What should a binder set against a tyrosine, a side chain that is broad, flat and greasy across its ring but polar at its tip? The target here offers one on a strand, with a proline and an isoleucine close behind it in the sequence. It is a NUDIX hydrolase from Gammaproteobacteria, one of a family of enzymes that typically cleave nucleoside diphosphates linked to another group. Everything that follows, shapes and outcomes alike, is computed; no assay stands behind it.

The target sequence: MNIRNVAICMIEHKSHIFVSECYDPIKDETFYRPLGGGIEFGELAKDAAVREFREELDTDISISDEFQIVENLFEFNGNPGHEIMFIFKAKFQDSSFYSATEFTGYENDTAFKALWVHIDEFTSRRKTLYPEGLI

The starting binder, a minibinder of 76 residues: GLVRDGLELLSVKEMEIGDLVQVHVLFRDLEDGEKFAVIYEGADPDDEEPLQAKSTVPISPDKMEKAFELYREYRR

Predicted starting complex, target first:
């Protein structure tokens, strides 16, 4: 088991945030996370975030210089997870990402759904956002 | 649920993602009682060979094949 260093981006537009839809079959739980991914050896966290958006959505983002750090201990697919998360603010450079609601991304050849979700879905707890405390 | 070759199928959830159907299947290995999931992905989930299969934990090719056969039996 390893501690993962990850970079994720908070992208907000008109009271919506851009997230991936995830499923844990052991918990039978649908949950949501901002996009990003693991930081590679020799790579700055902000560069990892930019690379992940290129890899997963084939798009460029502009990203803040500042970041917050969050420790994330969780269980997913029955396995304990431990992440040190670098959290940036970002914006899509391609304005078409602000015109559609849902997107198909790819992570290691596996498809995932990304979408805009209104913040009220998370504050009401109708939808679950991880890590906790982002909003 | 359905049992075959030392595995029990516990649940199936299908999700449409773009033009793909992604199927999450939860299994129990009856030898040790441990659960694992396999994600099957393809344009047609009724296909005998999915385009891609990925397990949540490393499992042997033999167990992967048994899991797929059990899922295939379930969906027929």
């Amino acid at each position: 088991m390893n501690i993962r260093n990850v970079a994720i981006c908070m992208i907000e537009h008109k009271s919506h945030i851009f997230v991936s839809e995830c499923y844990d079959p052991i918990k039978d739980e649908t949950f949501y996370r901002p996009l990003g991914g693991g930081i590679e050896f020799g790579e700055l966290a902000k560069d990892a975030a930019v690379r992940e958006f290129r890899e997963e959505l084939d798009t460029d983002i502009s990203i803040s210089d500042e970041f917050q750090i969050v420790e994330n201990l969780f269980e997913f697919n029955g396995n304990p997870g431990h992440e040190i998360m670098f959290i940036f603010k970002a914006k899509f450079q391609d304005s078409s990402f602000y015109s559609a609601t849902e997107f198909t991304g790819y992570e290691n050849d596996t498809a995932f759904k990304a979408l805009w979700v209104h913040i009220d879905e998370f504050t009401s707890r109708r939808k679950t956002l991880y890590p906790e405390g982002l909003i | 649920g359905l049992v075959r070759d030392g595995l029990e199928l516990l649940s199936v959830k299908e999700m449409e993602i773009g033009d793909l159907v992604q199927v999450h299947v939860l299994f129990r290995d009856l030898e040790d009682g441990e659960k694992f999931a396999v994600i099957y992905e393809g344009a047609d989930p009724d296909d005998e060979e999915p385009l891609q299969a990925k397990s949540t934990v490393p499992i042997s090719p033999d167990k992967m094949e048994k899991a797929f056969e059990l899922y295939r039996e379930y969906r027929r």

The tyrosine is the target's Tyr23. In the starting model, the binder's Lys13, Met15 and His24 rest against it, and Leu26 covers the target's Pro25 and Ile26. Further along, the binder's Ile17 lies against the target's Thr104, Ala111, Phe112 and Lys113, while Gln22 and Glu41 hydrogen-bond through their side chains to the backbone of Ala111. Gln52 sits by the target's Asp109, and Thr56 by its Asn77. Each candidate below changes two binder residues in the incumbent, meaning the best design so far. Try to guess each answer before reading it.

What happens when H24Y, on the binder's second strand, is combined with E41Q, on its third?

Prediction: the pair is predicted to boost binding, and it becomes the incumbent. His24 touched Tyr23 alone; Tyr24 touches Tyr23 and Pro25. Glu41 bonded to the backbone of Ala111, whereas Gln41 reaches the backbone of both Asp109 and Ala111, though it gives up its packing on Thr110 and Ala111. Leu26 also loosens its hold on Pro25 and Ile26. One likely reason is that a neutral side chain sits more easily beside the acidic Asp109 than a negative one.

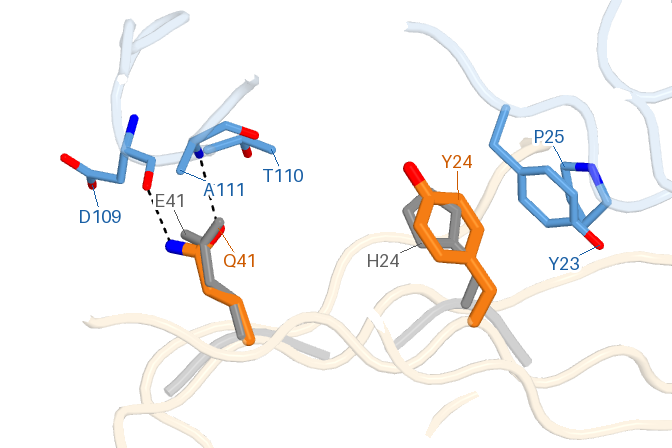
H24Y and E41Q near the target's Tyr23, Pro25, Asp109, Thr110 and Ala111, with old side chains gray, new ones orange and target residues blue. In every panel, a dashed line is a polar contact in that particular model; only those that persist from model to model count as bonds in the text.

Now take G42F, at the end of the third strand, with Q52I, on the fourth. What does this candidate do?

Prediction: binding is again predicted to improve, so both substitutions are carried forward. Gln52 had packed on Asp109 and Thr110 and hydrogen-bonded with Thr110; Ile52 keeps only the packing on Asp109. Position 42 has no steady contact with the target before or after. The contacts therefore don't explain the gain, and nothing here tells us which substitution earns it.

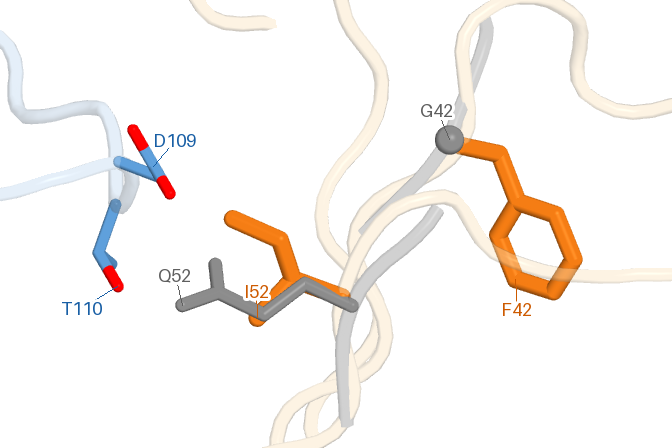
G42F and Q52I, drawn with the target's Asp109 and Thr110.

Suppose the binder's residue 41 goes back to its starting identity, Q41E, while residue 52 takes a small polar side chain, I52T. Where does that leave us?

Prediction: this candidate is predicted to diminish binding, and the incumbent stays. Glu41 holds the backbone of Ala111 but no longer that of Asp109, and Thr52 only grazes Asp109, where Ile52 had packed. The binder's Lys54 gains a hydrogen bond with Thr110, while Gly18 loses the one its backbone made to Thr104. The returning negative charge near Asp109 may be part of the cost.

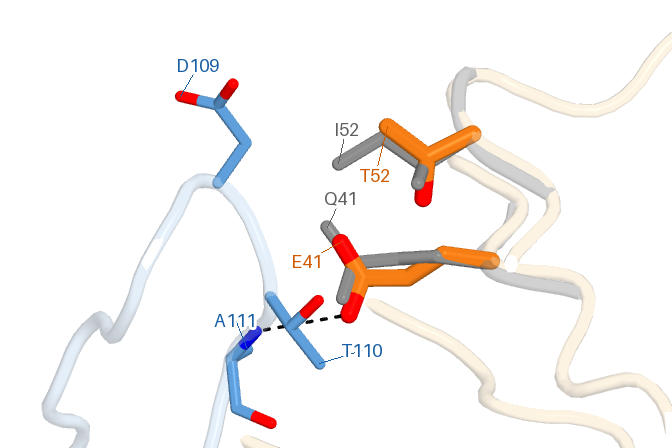
Q41E and I52T beside the target's Asp109, Thr110 and Ala111.

Leucine and isoleucine have the same atoms in a different arrangement. Does it matter if two leucines on the binder's second strand are swapped, L20I and L26I?

Prediction: yes, and a large drop in binding is predicted; the incumbent is kept. Yet the direct contacts look fuller. Ile20 packs on Ala111, which Leu20 only brushed, and Ile26 packs on Pro25, which Leu26 only brushed. Ile17 also regains Thr104, although Gly18's backbone bond to that residue disappears. Perhaps the changed side-chain shape disturbs the strand, but the contacts alone don't account for so large a fall.

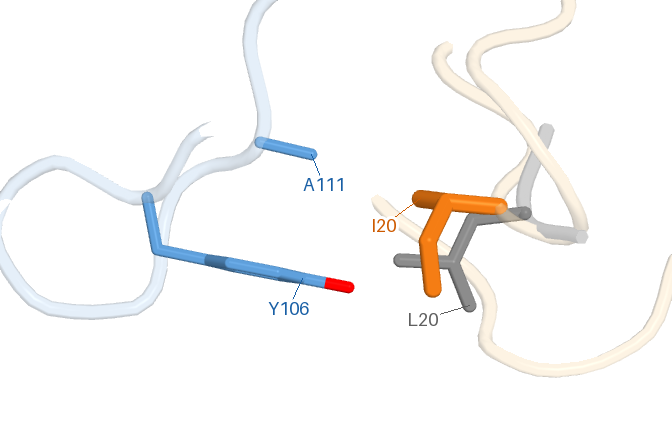
L20I, drawn with the target's Tyr106 and Ala111.

What if L26I is paired instead with Q22M, also on the second strand?

Prediction: binding is predicted to diminish greatly, and the incumbent stands. Gln22 had hydrogen-bonded to the backbone of Ala111; Met22 merely skims Thr110 and Ala111. Ile26 once more packs on Pro25. Methionine's side chain cannot replace the amide's hydrogen bond, which probably hurts, but L26I is present too, so the blame can't be divided.

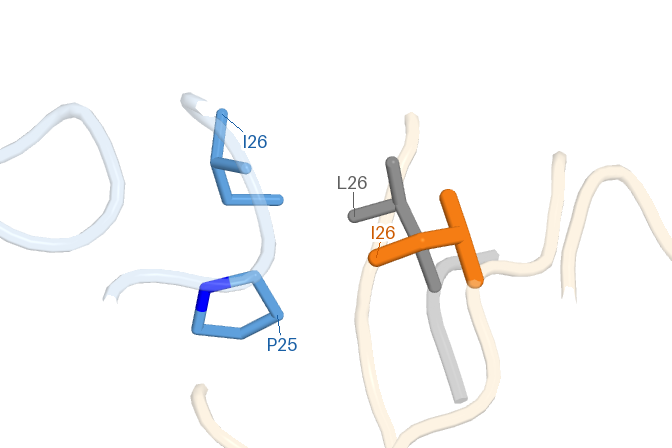
L26I, drawn with the target's Pro25 and Ile26.

Next come I17M, on the first strand, and I52P, on the fourth. How does the candidate fare?

Prediction: much weaker binding is expected, so neither substitution is kept. Met17 touches the same three residues as Ile17 did: Ala111, Phe112 and Lys113. Pro52, however, has no steady contact, where Ile52 had packed on Asp109. That lost contact is a plausible part of the damage, though the share due to position 17 stays open.

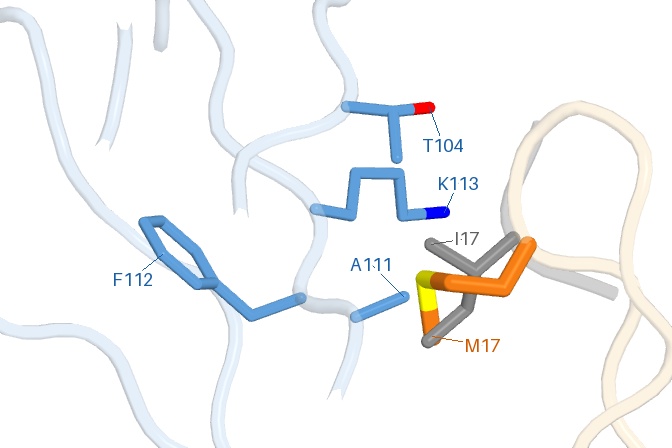
I17M, drawn with the target's Thr104, Ala111, Phe112 and Lys113.

Does an aromatic ring help near the target's Ile26? The candidate carries K35F on the third strand and K54R on the fourth.

Prediction: the two together are predicted to diminish binding, and the incumbent holds. Phe35 does pack on Ile26, which Lys35 only grazed, while Arg54 grazes Thr110 just as Lys54 did. So an added greasy contact comes with a worse result. One possibility is that the lost positive charge at 35 matters more than the new packing.

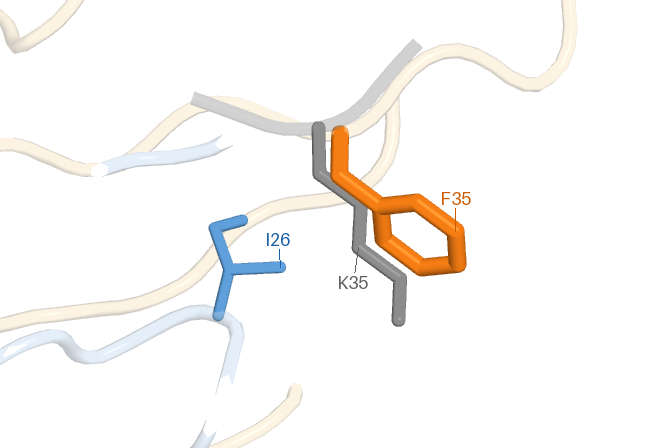
K35F, drawn with the target's Ile26.

Consider two loop residues trimmed to alanine, P45A and V57A. What changes?

Prediction: very little, with binding predicted to stay about level; the incumbent is retained. Residue 45 has no steady contact with the target either way, and Val57 only brushed Asn79, a touch that Ala57 gives up. Neither side chain seems to carry much of the interface, which fits the flat result.

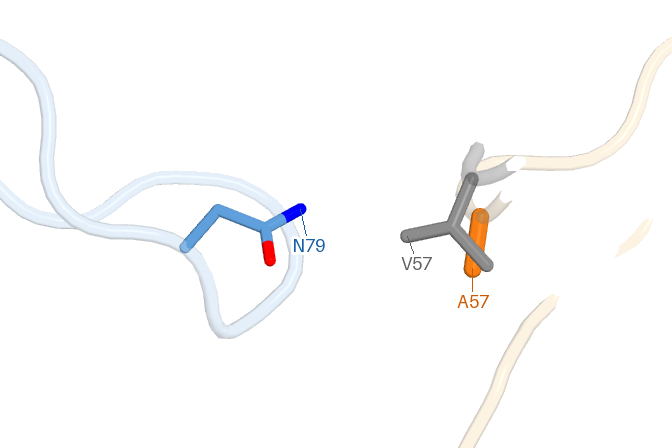
V57A, drawn with the target's Asn79.

What follows from I17Y on the first strand and Q41L on the third?

Prediction: a steep loss of binding is predicted, and the incumbent remains. Tyr17 still packs on Ala111, Phe112 and Lys113. Leu41 only skims Asp109 and Ala111, whose backbones Gln41 had held by hydrogen bonds, while Gln22 adds packing on Ala111. Leucine has no polar group to restore those bonds, a likely contributor, though the bulkier Tyr17 may contribute as well.

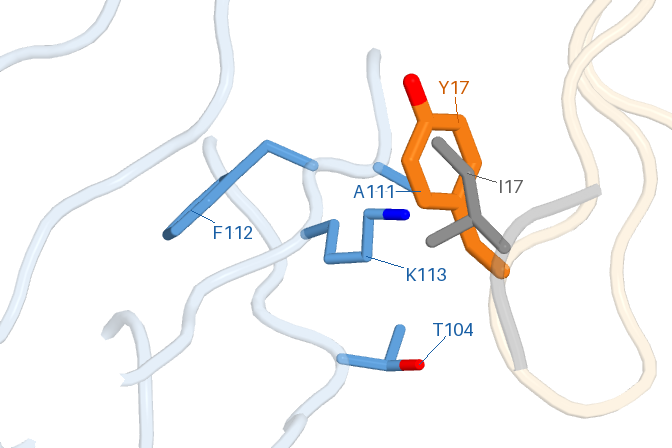
I17Y, drawn with the target's Thr104, Ala111, Phe112 and Lys113.

Can more greasy surface be had from I52L, on the fourth strand, and T56I, in the loop after it?

Prediction: binding is predicted to hold steady, neither boosted nor diminished to speak of, and the incumbent is unchanged. Leu52 packs on Asp109 as Ile52 did. Ile56 widens its reach from Asn77 alone to Pro25, Phe76 and Asn77. The wider contact brings no predicted gain, perhaps because burying a greasy side chain here is offset by costs the contacts don't show.

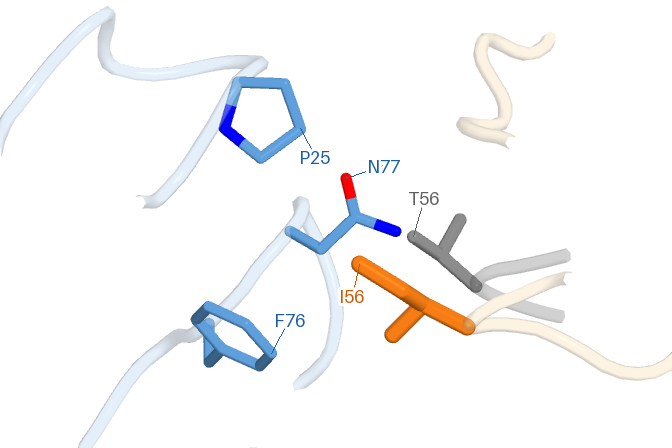
T56I, drawn with the target's Pro25, Phe76 and Asn77.

If one aromatic ring faces Tyr23, would a larger one do? Here Y24W is joined by K54E.

Prediction: this candidate is predicted to bind about as well as the incumbent, which is kept. Trp24 packs on Tyr23 and Pro25, just as Tyr24 does. Glu54 forms a hydrogen bond with Thr110, which Lys54 had only grazed, and Thr56 gains one with Asn77. Position 24 probably tolerates the exchange because a flat aromatic surface is still there.

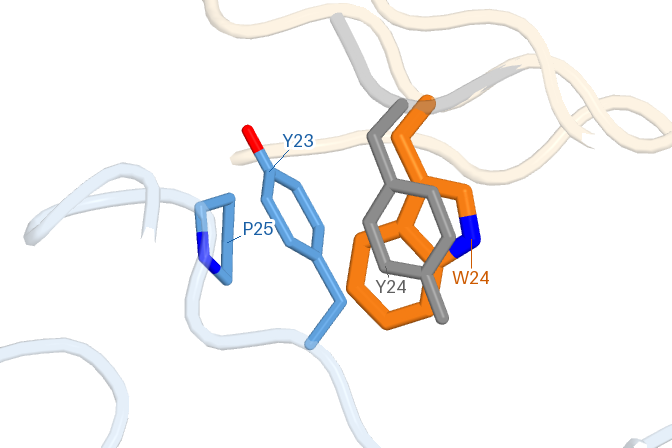
Y24W, drawn with the target's Tyr23 and Pro25.

What becomes of the interface with M15Q on the first strand and I52A on the fourth?

Prediction: binding is predicted to fall sharply, and the incumbent stays in place. Met15 had packed on Tyr23; Gln15 instead hydrogen-bonds with the target's Glu21. Ala52 loses steady contact with Asp109, and Gln22 loses its bond to the backbone of Ala111. Two greasy contacts vanish together, which likely costs more than one new polar bond returns.

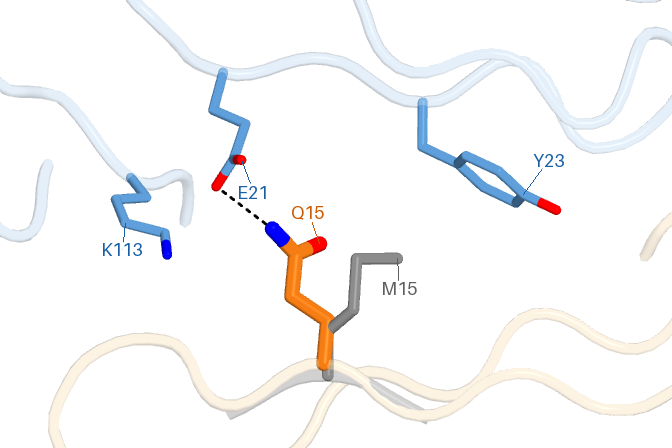
M15Q, drawn with the target's Glu21, Tyr23 and Lys113.

Try a polar side chain at 26 and a rigid one at 41: L26Q with Q41P.

Prediction: a large loss is predicted, and neither substitution is adopted. Gln26 gains a hydrogen bond to the backbone of Pro25, which Leu26 had only brushed. Pro41 lacks the amide that held the backbones of Asp109 and Ala111, and it merely grazes Asp109 and Thr110. Ile17 also loses its packing on Lys113. The missing amide is a reasonable suspect, but L26Q can't be cleared.

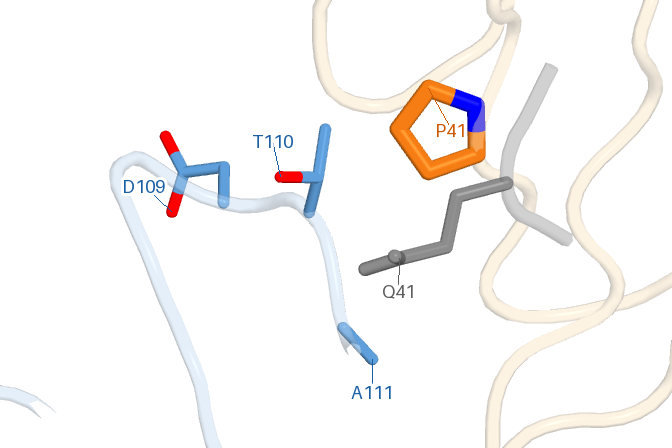
Q41P, drawn with the target's Asp109, Thr110 and Ala111.

And an aromatic ring without a polar tip at 17? The candidate pairs I17F with K54V.

Prediction: it is predicted to diminish binding by a wide margin, so the incumbent survives. Phe17 keeps all three of Ile17's partners, Ala111, Phe112 and Lys113, and Val54 grazes Thr110 as Lys54 did. What disappears is the hydrogen bond from Gly18's backbone to Thr104. Perhaps the larger ring next door shifts that glycine, though K54V could also play a part.

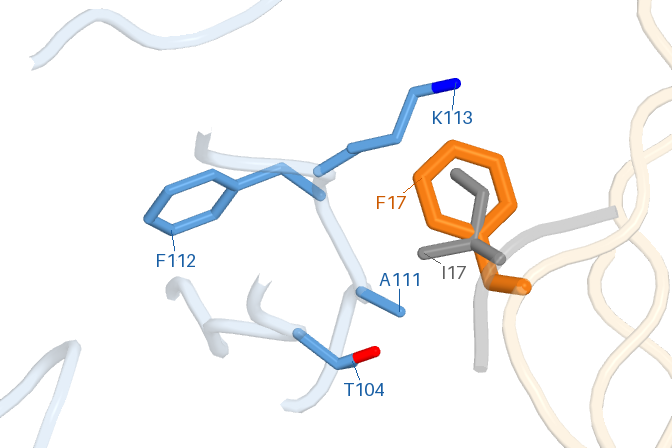
I17F, drawn with the target's Thr104, Ala111, Phe112 and Lys113.

How does the binder respond to L20T, on the second strand, with K35M, on the third?

Prediction: somewhat poorly, with binding predicted to diminish and the incumbent retained. Leu20 had brushed Tyr106 and Ala111; Thr20 brushes only Ala111. Met35 packs on Ile26, where Lys35 had barely reached. Once again, fuller contact at 35 doesn't coincide with a better result. Threonine's smaller, more polar side chain may be a poorer fit at 20.

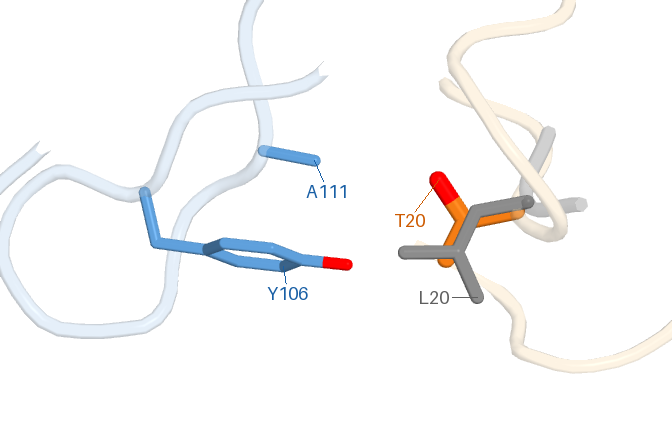
L20T, drawn with the target's Tyr106 and Ala111.

Suppose the aromatic residue moves along the binder's surface: K13Y puts one on the first strand, while Y24I removes one from the second.

Prediction: much weaker binding is expected, and the incumbent is unmoved. Tyr13 still packs on Tyr23 and adds a hydrogen bond with Thr30. Ile24 still packs on Tyr23 and Pro25. Elsewhere, Met15 trades Tyr23 for Glu21, Gln22 loses the backbone of Ala111, and Gln41 loses that of Asp109 while packing on Ala111. Glu16's backbone gains a bond to Lys113. Losing the aromatic ring at 24 may matter, though K13Y is an equal suspect.

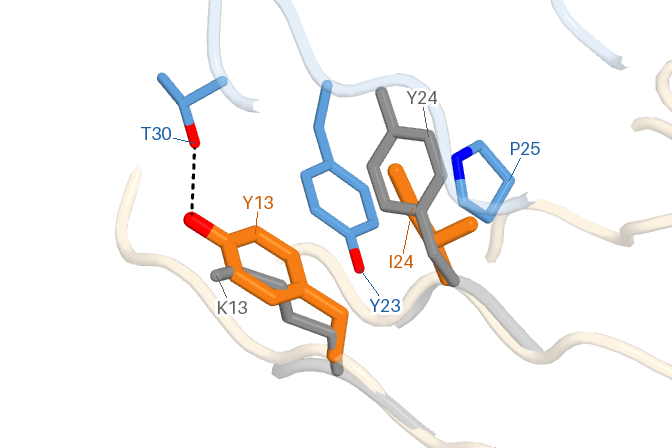
K13Y and Y24I around the target's Tyr23, Pro25 and Thr30.

What of two conservative exchanges, K35R on the third strand and I52V on the fourth?

Prediction: no real change in binding is predicted, so the incumbent keeps its place. Arg35 packs on Ile26, which Lys35 had only grazed, and Val52 packs on Asp109 as Ile52 did. Charge is preserved at one position and a branched, greasy side chain at the other, which probably explains the even result.

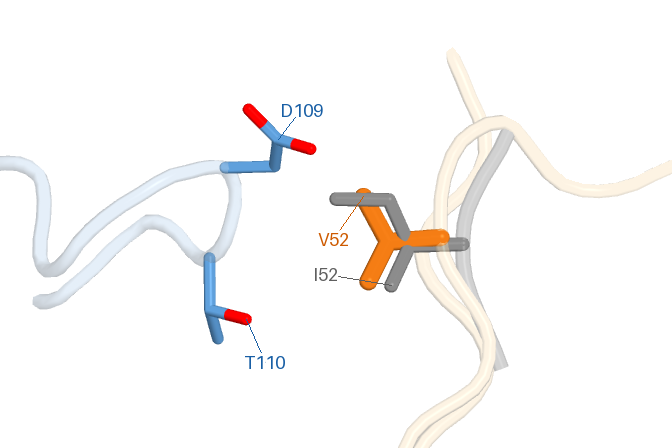
I52V, drawn with the target's Asp109 and Thr110.

Now reverse the character of two neighbors of Asp109, making 41 greasy with Q41V and 52 acidic with I52E. What is the effect?

Prediction: binding is predicted to suffer badly, and the incumbent stays. Val41 has no steady contact, so both backbone hydrogen bonds made by Gln41 are gone. Glu52 only grazes Asp109 and Thr110, though Lys54 gains a hydrogen bond with Thr110. Placing a negative charge near the acidic Asp109 is probably unfavorable, on top of the lost bonds.

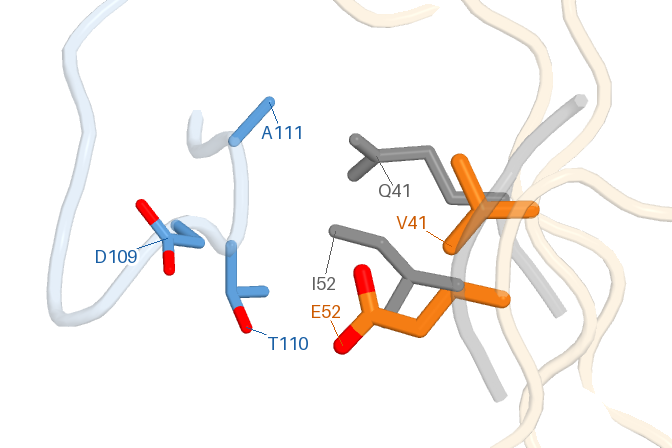
Q41V and I52E beside the target's Asp109, Thr110 and Ala111.

What do Q22R, on the second strand, and T56S, in the loop, add up to?

Prediction: together they are predicted to diminish binding, and the incumbent is left as it was. The contacts suggest otherwise. Arg22 keeps the hydrogen bond to the backbone of Ala111, Ser56 still packs on Asn77 and its own backbone adds a bond to Asn79, and Lys54 gains one with Thr110. Arginine's extra bulk and charge may carry a cost, but the listed contacts don't reveal it.

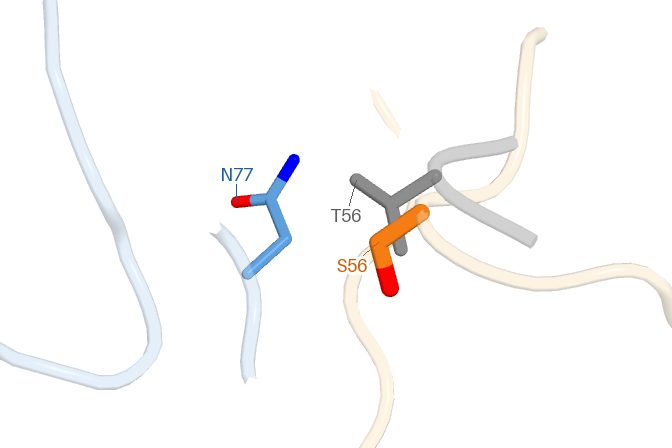
T56S, drawn with the target's Asn77.

The overall best is therefore the incumbent set by G42F and Q52I, which also carries H24Y and E41Q. Its predicted binding is far better than the starting design's, and its modelled interface is confident.

The final binder sequence: GLVRDGLELLSVKEMEIGDLVQVYVLFRDLEDGEKFAVIYQFADPDDEEPLIAKSTVPISPDKMEKAFELYREYRR

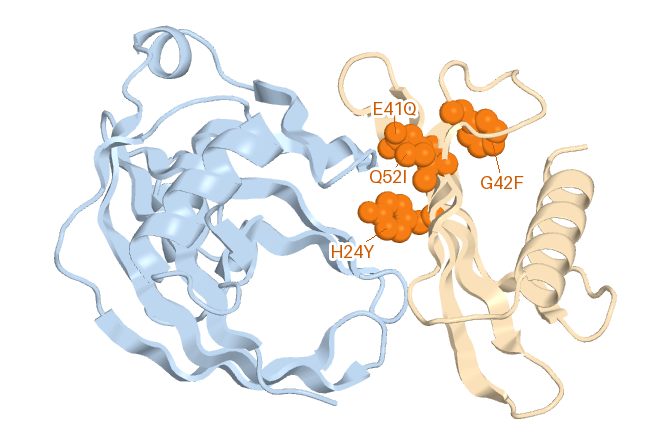
The whole final complex, target pale blue and binder pale orange, with the side chains that differ from the start, at 24, 41, 42 and 52, as orange spheres.

So what does this target want from a binder? Around Tyr23 and Pro25, the predictions favor an aromatic side chain at 24: tyrosine arrived with a gain and tryptophan held level, whereas isoleucine came with a large loss, shared with K13Y. Met15 supplies a greasy contact to Tyr23, and its one replacement, glutamine, fared badly alongside I52A.

Near Asp109 and Ala111, the favored side chain at 41 is a neutral amide that can hydrogen-bond to the target's backbone. Glutamate, leucine, proline and valine all accompanied losses there, always with a second substitution. Gln22 plays a similar part: methionine and arginine both came with declines, even though arginine kept the bond. At 52, a mid-sized greasy side chain looks best, since isoleucine, valine and leucine are level, while threonine, alanine, proline and glutamate appeared in weaker candidates.

Ile17 is best left alone. Methionine, tyrosine and phenylalanine kept its contacts yet came with large losses. Leu20 and Leu26 also look sensitive, although no candidate tests either one by itself. At 35, a positive charge seems a safer choice than extra grease. Phe42 belongs to the best design, but its contribution remains unexplained.

The broader caution is that more contact is not automatically better. The predictions favor well-placed hydrogen bonds to the target's backbone, an aromatic partner for Tyr23 and modest greasy side chains at 17 and 52, and they advise against adding negative charge beside Asp109 or giving up the amide at 41.